# Mutating a nanobody against the molybdopterin synthase catalytic subunit

The target is the catalytic subunit of a bacterial molybdopterin synthase, an enzyme of molybdenum cofactor biosynthesis. The site spans strands, helices and a loop, and places a small hydrophobic patch among many charged side chains.

Target sequence: MDITLTLAELKKKPGFADNVGMVLVHNGVVRGWSRKDHAPVTSVRVTPDRARMDAICRELEARPGIFCILAEAVEGECRPGDDLLFLVVAGDIRENVKAVFAELLDRIKAEAVIKQECTA

Starting nanobody (VHH) sequence: EVQLVESGGRLVRTGGSLRLSCAASGSISSIKRTGWFRQAPGKEREVVALIVFGVGYLWHADFVKGRFTISRDNAKNTVYLQMNSLKPEDTAVYYCAASVDDDYLDYWGQGTQVTVSS

In silico complex, binder last:
């Protein structure tokens, strides 16, 4: 999954130039240590609820000033340094985009992505 | 800190039913999600069901849909897994896990053995 290519394709969408003034990107990456006890992390197993992700994205795309929302989560085992989540919000002005981005990130992490750390 | 204690695992026949309990103690107000996982011998641990506190969203893995139901008793700080129509492939150690302050499941119980016989 290549965020540079994803953004390039997004910019080709009809209406992008007329309607988008900001794109925010979240790139969730596996950290090499556990927040719980600072133990070294050997892997993280990711289980996405793709139906719930889609539902959240469609709901939030309907908010004022939002052009589109893209979400992608890895499924399976990730190692430190690997990407595990991408979220993209494109919209007209920063007030609209920032608010939706914050809500999207919180809800996706709480409701749609299950992560299990494996430590040494 | 949070402590989780599972109970209710036992031997049951194929087609039978069983309810597992996960009692939480300690800093329980900080728990955001609680879920059930299972691990059969020689297999990786897999998520079975999850409940998201606050909004109350319930998630069940496809392999248990229609058979298992996660639920919560807020008054007792206990999360349940009702397991119906049990199959031999449901044989595993079942673990309760919770997340606090983070989207990772950081707190785990000791596990309870469920064995489904033919």
């Amino acid at each position: 999954m290549d965020i540079t290519l994803t953004l390039a394709e997004l910019k080709k969408k009809p209406g992008f130039a007329d309607n988008v003034g900001m794109v925010l990107v979240h790139n969730g990456v596996v950290r090499g240590w556990s927040r719980k006890d600072h133990a070294p992390v050997t892997s993280v197993r990711v289980t996405p609820d793709r139906a719930r992700m889609d539902a959240i994205c469609r709901e939030l795309e309907a908010r004022p000033g939002i052009f589109c929302i893209l979400a992608e989560a890895v499924e399976g085992e990730c190692r430190p340094g690997d990407d595990l989540l991408f979220l993209v919000v494109a919209g007209d002005i920063r007030e609209n985009v920032k608010a939706v981005f914050a809500e999207l990130l919180d809800r996706i992490k709480a409701e749609a992505v299950i992560k299990q750390e494996c430590t040494a | 800190e949070v402590q989780l204690v599972e109970s209710g695992g036992r031997l049951v026949r194929t087609g039978g039913s069983l309810r597992l309990s996960c009692a939480a103690s300690g800093s329980i107000s900080s728990i955001k999600r609680t879920g059930w996982f299972r691990q059969a011998p020689g297999k990786e641990r897999e998520v079975v069901a999850l409940i998201v506190f606050g909004v109350g969203y319930l998630w069940h893995a496809d392999f248990v849909k229609g058979r298992f139901t996660i639920s919560r008793d807020n008054a007792k700080n206990t999360v349940y897994l009702q397991m119906n129509s049990l199959k031999p492939e449901d044989t595993a150690v079942y673990y309760c896990a919770a997340s606090v302050d983070d989207d990772y499941l950081d707190y785990w119980g000791q596990g309870t053995q469920v064995t489904v016989s033919s």

Residues are numbered sequentially along each chain, not by an antibody scheme. All structures and binding outcomes here are computational estimates, and none has been measured.

In the starting model, binder Val47, Leu50 and Trp59 gather around target Ile114 on a strand. Binder Arg33 in CDR1 hydrogen-bonds to the backbone of target Lys109, Ala110 and Val113. Aspartates in CDR3 pair with target Arg35, Lys109 and Lys115, while the framework reaches target Arg45 and Gln116. Each candidate is made from the best design so far and compared with it.

1. The first candidate carries Y107Q in CDR3, and predicted binding is essentially unchanged. Binder Tyr107 only grazes target Lys36, and glutamine does the same. The aromatic ring appears to contribute little at this edge of the interface. The starting design is retained.

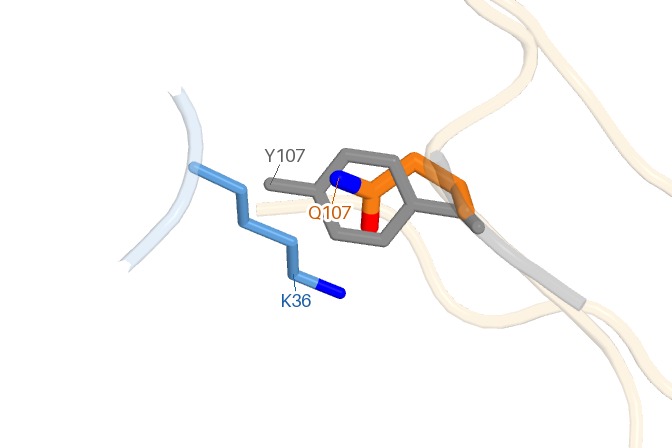
Y107Q beside target Lys36, with the old side chain in gray, the new one in orange and the target in blue. These views use one predicted model apiece and draw its polar contacts as dashes; the text follows the consensus of the predictions, so the two can differ.

2. With L50G in CDR2, predicted affinity falls sharply. Binder Leu50 rests against target Ile114, whereas the glycine variant cannot be placed reliably on the target. Glycine has no side chain, so the mutation probably leaves a hole in the hydrophobic cluster and may also loosen the binder's backbone. Leucine stays.

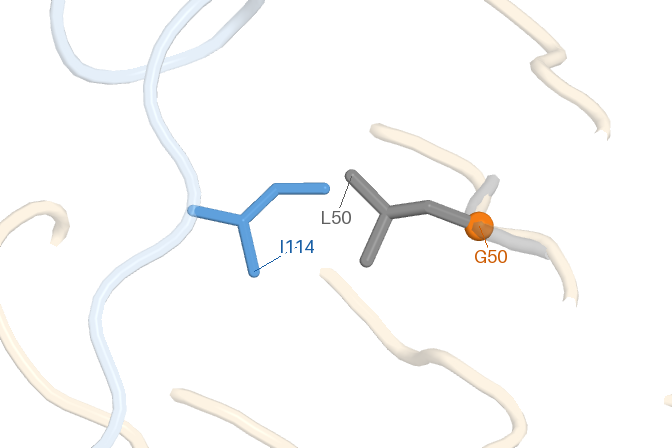
L50G and target Ile114, with the variant laid onto the earlier design's pose.

3. L50F puts an aromatic ring at the same position, and the candidate comes out about level in the prediction. Phenylalanine still meets target Ile114, but its neighbors adjust. Binder Arg33 shifts its packing from target Ala110 to Ile114, binder Trp59 leaves Ile114, and binder Asp103 loses its salt bridge to target Lys109. The patch seems to accommodate a larger hydrophobic group with no net benefit, and the mutation is not kept.

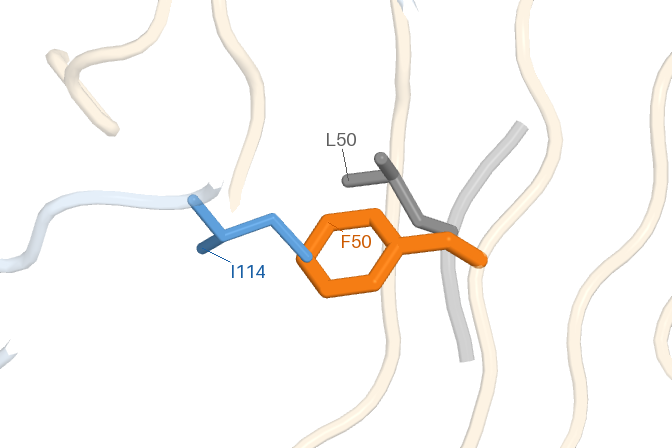
L50F beside target Ile114.

4. I28T, V52T and L105E change one residue in each CDR, and predicted binding is much weaker. Beforehand, binder Ile28 has no lasting target contact, Val52 lies against target Glu111, and Leu105 makes a backbone-to-backbone hydrogen bond with target Lys115. The variant yields no dependable complex. A charge in place of leucine near the hydrophobic patch is one plausible cause, but the three effects cannot be separated. The set is dropped.

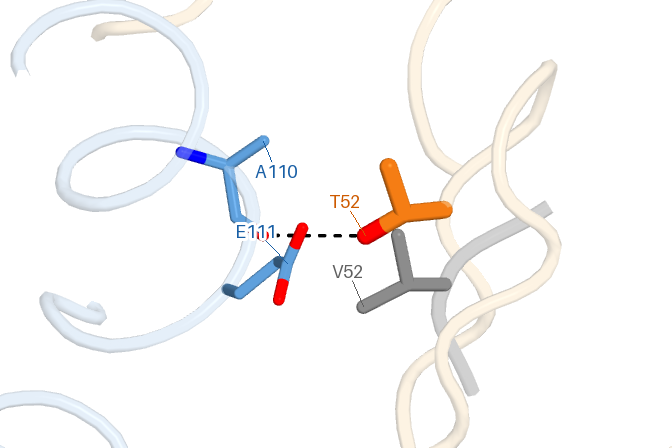
V52T with target Ala110 and Glu111.

5. V55S in CDR2 is paired with D102H in CDR3, and the modelled interface improves. Binder Val55 hardly reaches target Glu111, whereas the serine hydroxyl hydrogen-bonds to it, a natural match for a carboxylate. Binder residue 102 gives up its packing and salt bridge with target Arg35 and, as histidine, settles against Lys109 and Ala110 on the target helix. Binder Tyr57 also gains contact with Glu111. Fuller coverage of this helix may explain the gain, though neither mutation is tested alone. Both are carried forward.

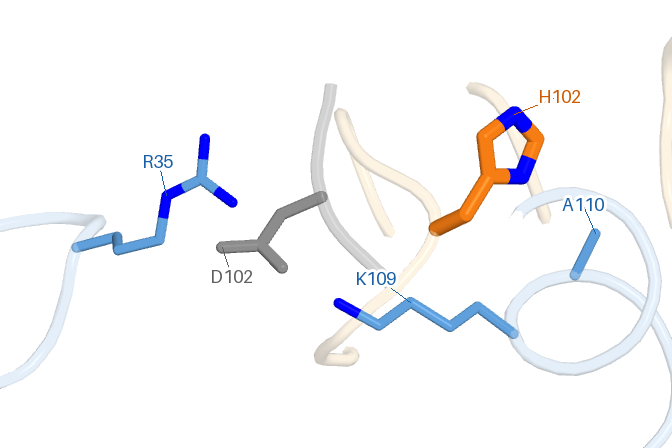
D102H with target Arg35, Lys109 and Ala110.

6. The adjacent CDR3 mutations L105D and D106I leave the candidate far behind in the prediction. In the best design so far, the backbones of binder Leu105 and Asp106 hydrogen-bond to target Lys115 and Lys36, respectively, and Asp106 also leans on Lys36. The variant's placement is uncertain. Removing the negative charge near target Glu117 might seem helpful, but exchanging the hydrophobic and acidic positions may disturb how this stretch lies on the target. Neither is kept.

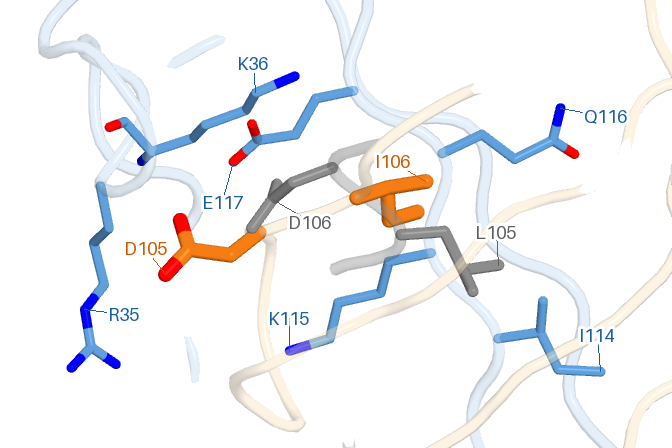
L105D and D106I with target Arg35, Lys36 and the strand from Ile114 to Glu117.

7. Combining Y57N in CDR2 with H102I in CDR3 greatly reduces predicted binding. Binder Tyr57 hydrogen-bonds to target Asp49 and lies against Arg52 and Glu111, while binder His102 covers target Lys109 and Ala110. No trustworthy arrangement emerges for the variant. Asparagine is probably too short to span the tyrosine's partners, although the isoleucine may share the responsibility. The pair is discarded.

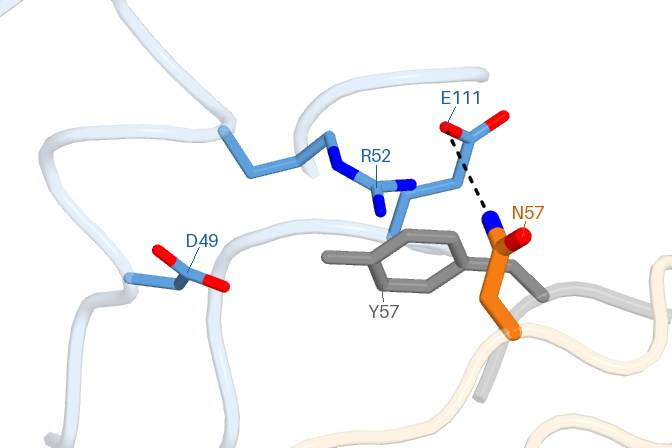
Y57N with target Asp49, Arg52 and Glu111.

8. Y104V and Y107L replace two CDR3 tyrosines, and predicted affinity falls. Binder Tyr104 stretches across target Val44, Lys115 and Glu117, but valine reaches only Glu117. Binder Tyr107, which rests on target Lys36 in the best design so far, becomes a leucine that merely brushes it. Since position 107 tolerates glutamine in candidate 1, lost coverage at 104 is the likelier cause. Both tyrosines stay.

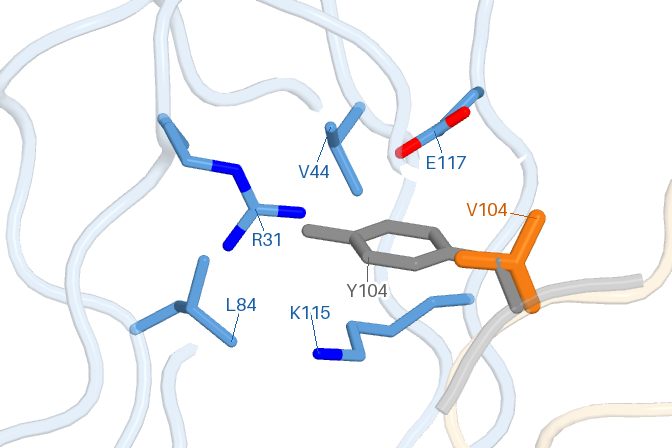
Y104V with target Arg31, Val44, Leu84, Lys115 and Glu117.

9. With D103N and L105T in CDR3, the modelled interface deteriorates severely. Binder Asp103 forms salt bridges with target Lys109 and Lys115, next to the backbone bond made by binder Leu105. The variant cannot be positioned with confidence, so its contacts are unknown. Asparagine keeps roughly the shape of aspartate without its charge, which suggests an electrostatic loss, but the small, branched threonine could also unsettle the loop. Neither is adopted.

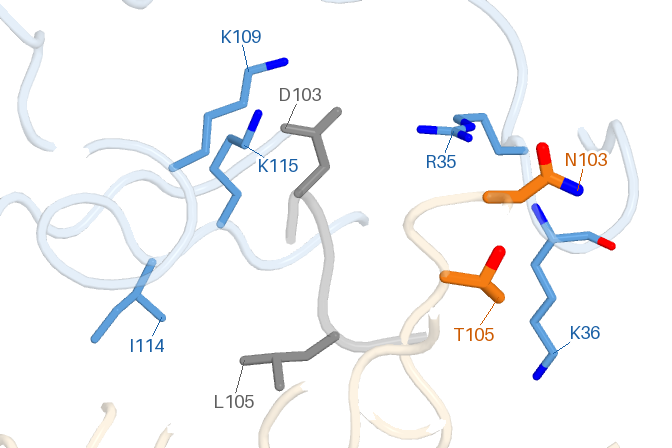
D103N and L105T laid onto the earlier design's pose, with target Arg35, Lys36, Lys109, Ile114 and Lys115.

10. L50I in CDR2 comes with Y104L in CDR3, and predicted binding is weaker. Isoleucine preserves the contact with target Ile114. Leucine at 104 touches target Lys115 and Glu117 but no longer Val44, and binder Arg33 stops packing against target Ala110. As in candidate 8, an aliphatic side chain seems an incomplete substitute for tyrosine, though altered branching at 50 may matter too. The best design so far stands.

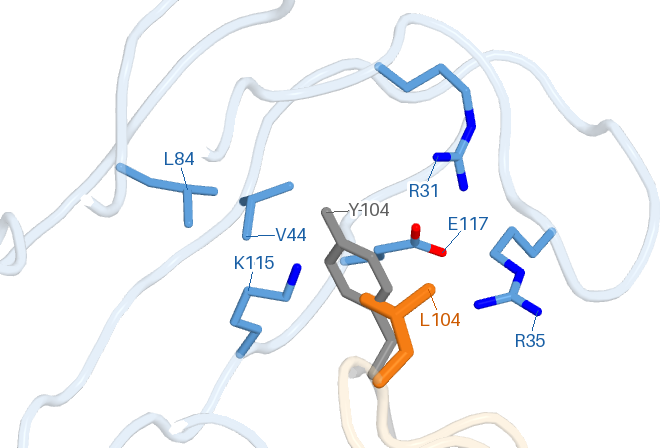
Y104L among target residues including Val44, Lys115 and Glu117.

11. Y57H in CDR2 joins H102V and D103Q in CDR3, and predicted affinity falls steeply. Histidine at 57 retains target Asp49 and Arg52 but loses Glu111, and valine at 102 still meets target Lys109 and Ala110. Glutamine at 103 turns to hydrogen-bond with target Arg35, leaving both lysine salt bridges behind. Binder Arg33 and Val52 also lose packing with target Ala110, as does binder Val47 with target Ile114. The missing charge is a plausible contributor to this broad loosening. All three are set aside.

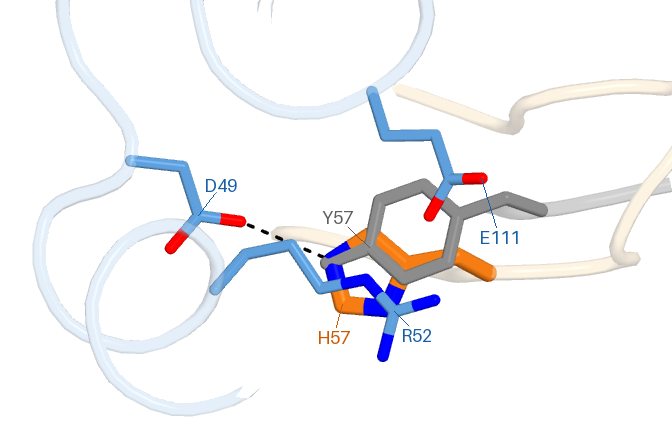
Y57H with target Asp49, Arg52 and Glu111.

12. L50G is tried again, now in the design carrying Ser55 and His102, and comes out far behind in the prediction. This time the model shows glycine making no stable target contact where leucine meets Ile114. Binder Arg33 and Val52 lose packing with target Ala110, and binder Tyr57 with target Glu111. Because the mutation is made alone, it suggests that the side chain at 50 also helps seat its neighbors against the helix. Leucine is retained.

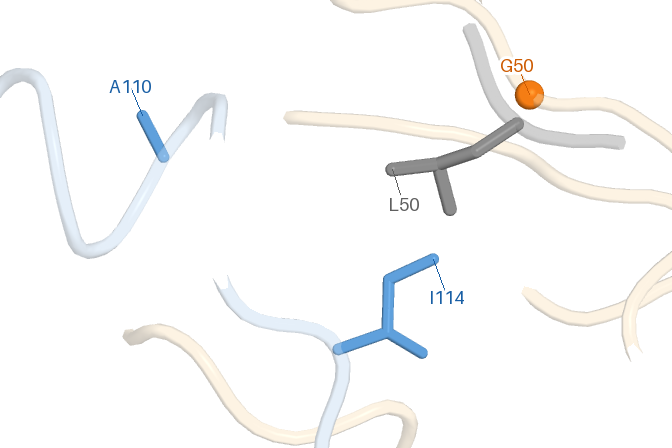
L50G with target Ala110 and Ile114.

13. With Y57L in CDR2 and D101S and D103N in CDR3, predicted binding is greatly reduced. Leucine lacks the hydroxyl that binder Tyr57 offers target Asp49. The other mutations remove the charges that pair binder Asp101 with target Arg35 and binder Asp103 with target Lys109 and Lys115. The resulting complex is too uncertain to read, but neutralizing two acids opposite such a basic surface is likely to be costly. None is kept.

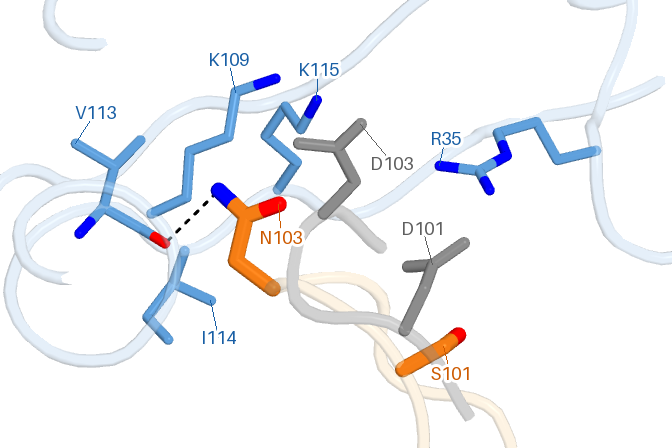
D101S and D103N with target Arg35, Lys109, Val113, Ile114 and Lys115.

14. L50T and V52W in CDR2 accompany Y104W in CDR3, and the modelled interface deteriorates sharply. The original residues cover target Ile114, the helix at Ala110 and Glu111, and the strand surface around Val44, respectively. The variant finds no convincing placement. Threonine offers less hydrophobic surface, and either tryptophan could be too bulky for its space, so the cause remains open. The set is rejected.

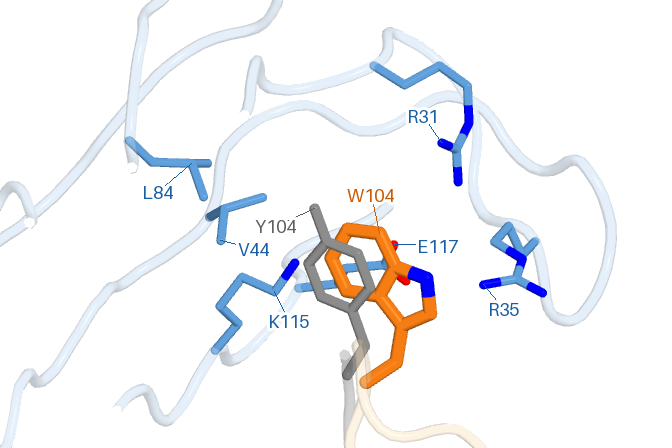
Y104W among target residues including Val44, Lys115 and Glu117.

15. Y104N and L105M in CDR3 leave predicted binding about the same. Asparagine gives up the tyrosine's packing with target Val44 and Lys115 but hydrogen-bonds to both the side chain and backbone of Glu117. Methionine preserves the backbone bond to Lys115. Binder Asp106 loses its packing against target Lys36, but also its proximity to the like-charged Glu117. Polar bonds that valine and leucine side chains cannot make may offset the lost ring, or methionine may compensate. The pair is not carried forward.

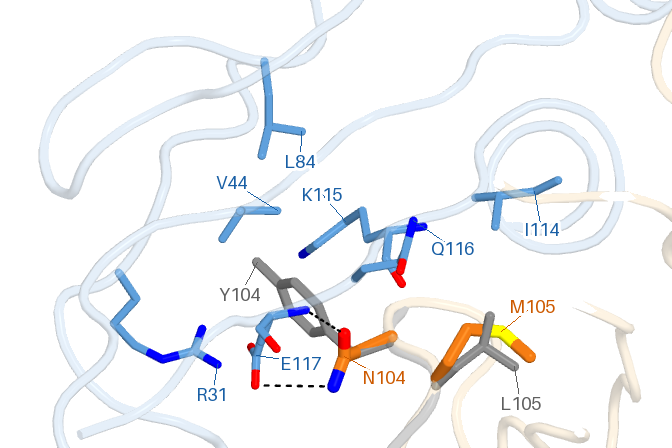
Y104N and L105M with target Val44 and the strand from Ile114 to Glu117.

16. L105F is made alone in CDR3, and predicted affinity rises. The backbone hydrogen bond to target Lys115 is no longer seen, phenylalanine only skims target Ile114 and Lys115, and binder Tyr107 loses its packing with target Lys36. These contacts do not explain the gain. The ring might support the loop's own conformation, but that is conjecture. Phe105 joins the best design so far.

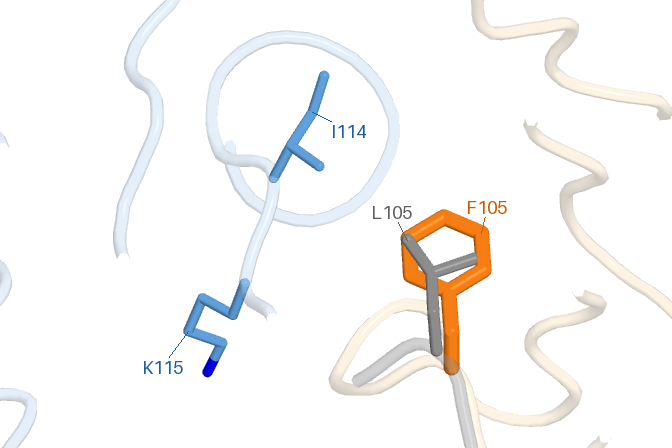
L105F with target Ile114 and Lys115.

17. V52T in CDR2 is combined with S99D and H102N in CDR3, and predicted binding is stronger. Threonine, similar in shape to valine, keeps the packing against target Ala110 and Glu111 and adds a hydrogen bond to the Ala110 backbone. Binder His102 by now rests only on Ala110, while asparagine reaches target Lys109 as well. Binder residue 99 has no consistent target contact in either form, and binder Arg33 loses its packing with Ala110. The new hydrogen bond is an attractive explanation, though it is not isolated. V52T also appears in candidate 4, a reminder that a group's outcome need not apply to each member. All three mutations are kept.

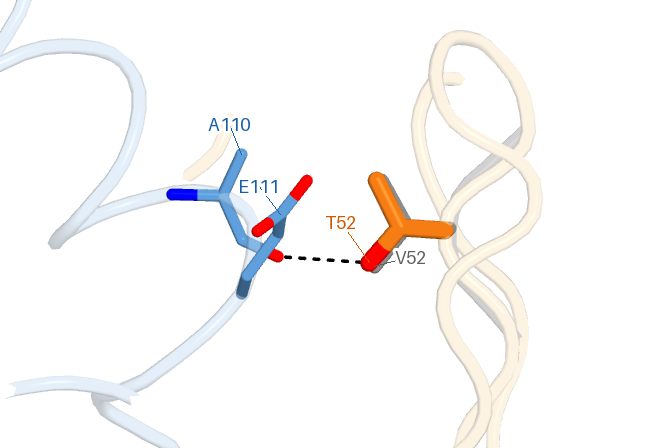
V52T beside target Ala110 and Glu111.

Candidate 17 is the best design overall. It carries V52T, V55S, S99D, D102N and L105F relative to the start, comes out far ahead of it in the prediction, and has a confidently modelled interface.

Final sequence: EVQLVESGGRLVRTGGSLRLSCAASGSISSIKRTGWFRQAPGKEREVVALITFGSGYLWHADFVKGRFTISRDNAKNTVYLQMNSLKPEDTAVYYCAADVDNDYFDYWGQGTQVTVSS

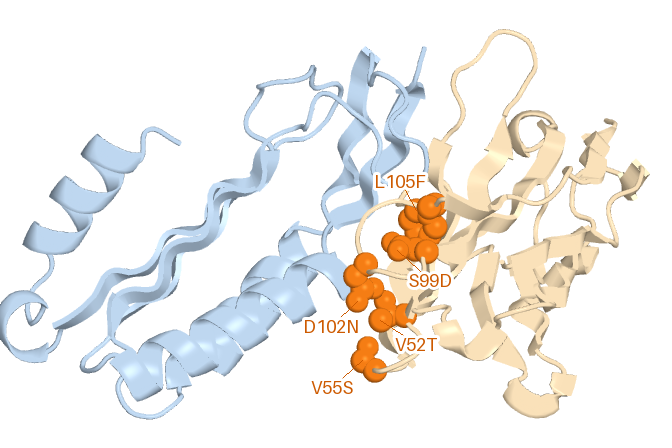
The whole final complex, with the target in pale blue, the binder in pale orange and the side chains that differ from the start as orange spheres.

Against this target, the predictions favor a hydrophobic cluster around target Ile114, supplied by binder Val47, Leu50 and Trp59. Position 50 needs a substantial nonpolar side chain, with leucine and phenylalanine about equal. Around the neighboring helix, the favored design uses hydrogen bonds: binder Arg33 and Thr52 to the target backbone, and Ser55 to target Glu111. Binder Tyr57 spans target Asp49, Arg52 and Glu111. The contacts of binder Arg33, Phe37, Glu44, Val47 and Trp59 persist in the final model, but no mutation tests them.

In CDR3, the predictions favor acids at 101 and 103, facing target Arg35, Lys109 and Lys115, while 102 can be neutral and lie against the helix. Position 104 suits tyrosine, or possibly a polar residue that bonds to target Glu117. Position 105 suits a large hydrophobic residue, with phenylalanine preferred.

The clearest thing to avoid is removing the side chain at 50. Evidence from combined mutations also argues against neutralizing Asp103, replacing Tyr57, placing valine or leucine at 104, introducing tryptophan at 52 or 104, and putting an acidic or small polar residue at 105.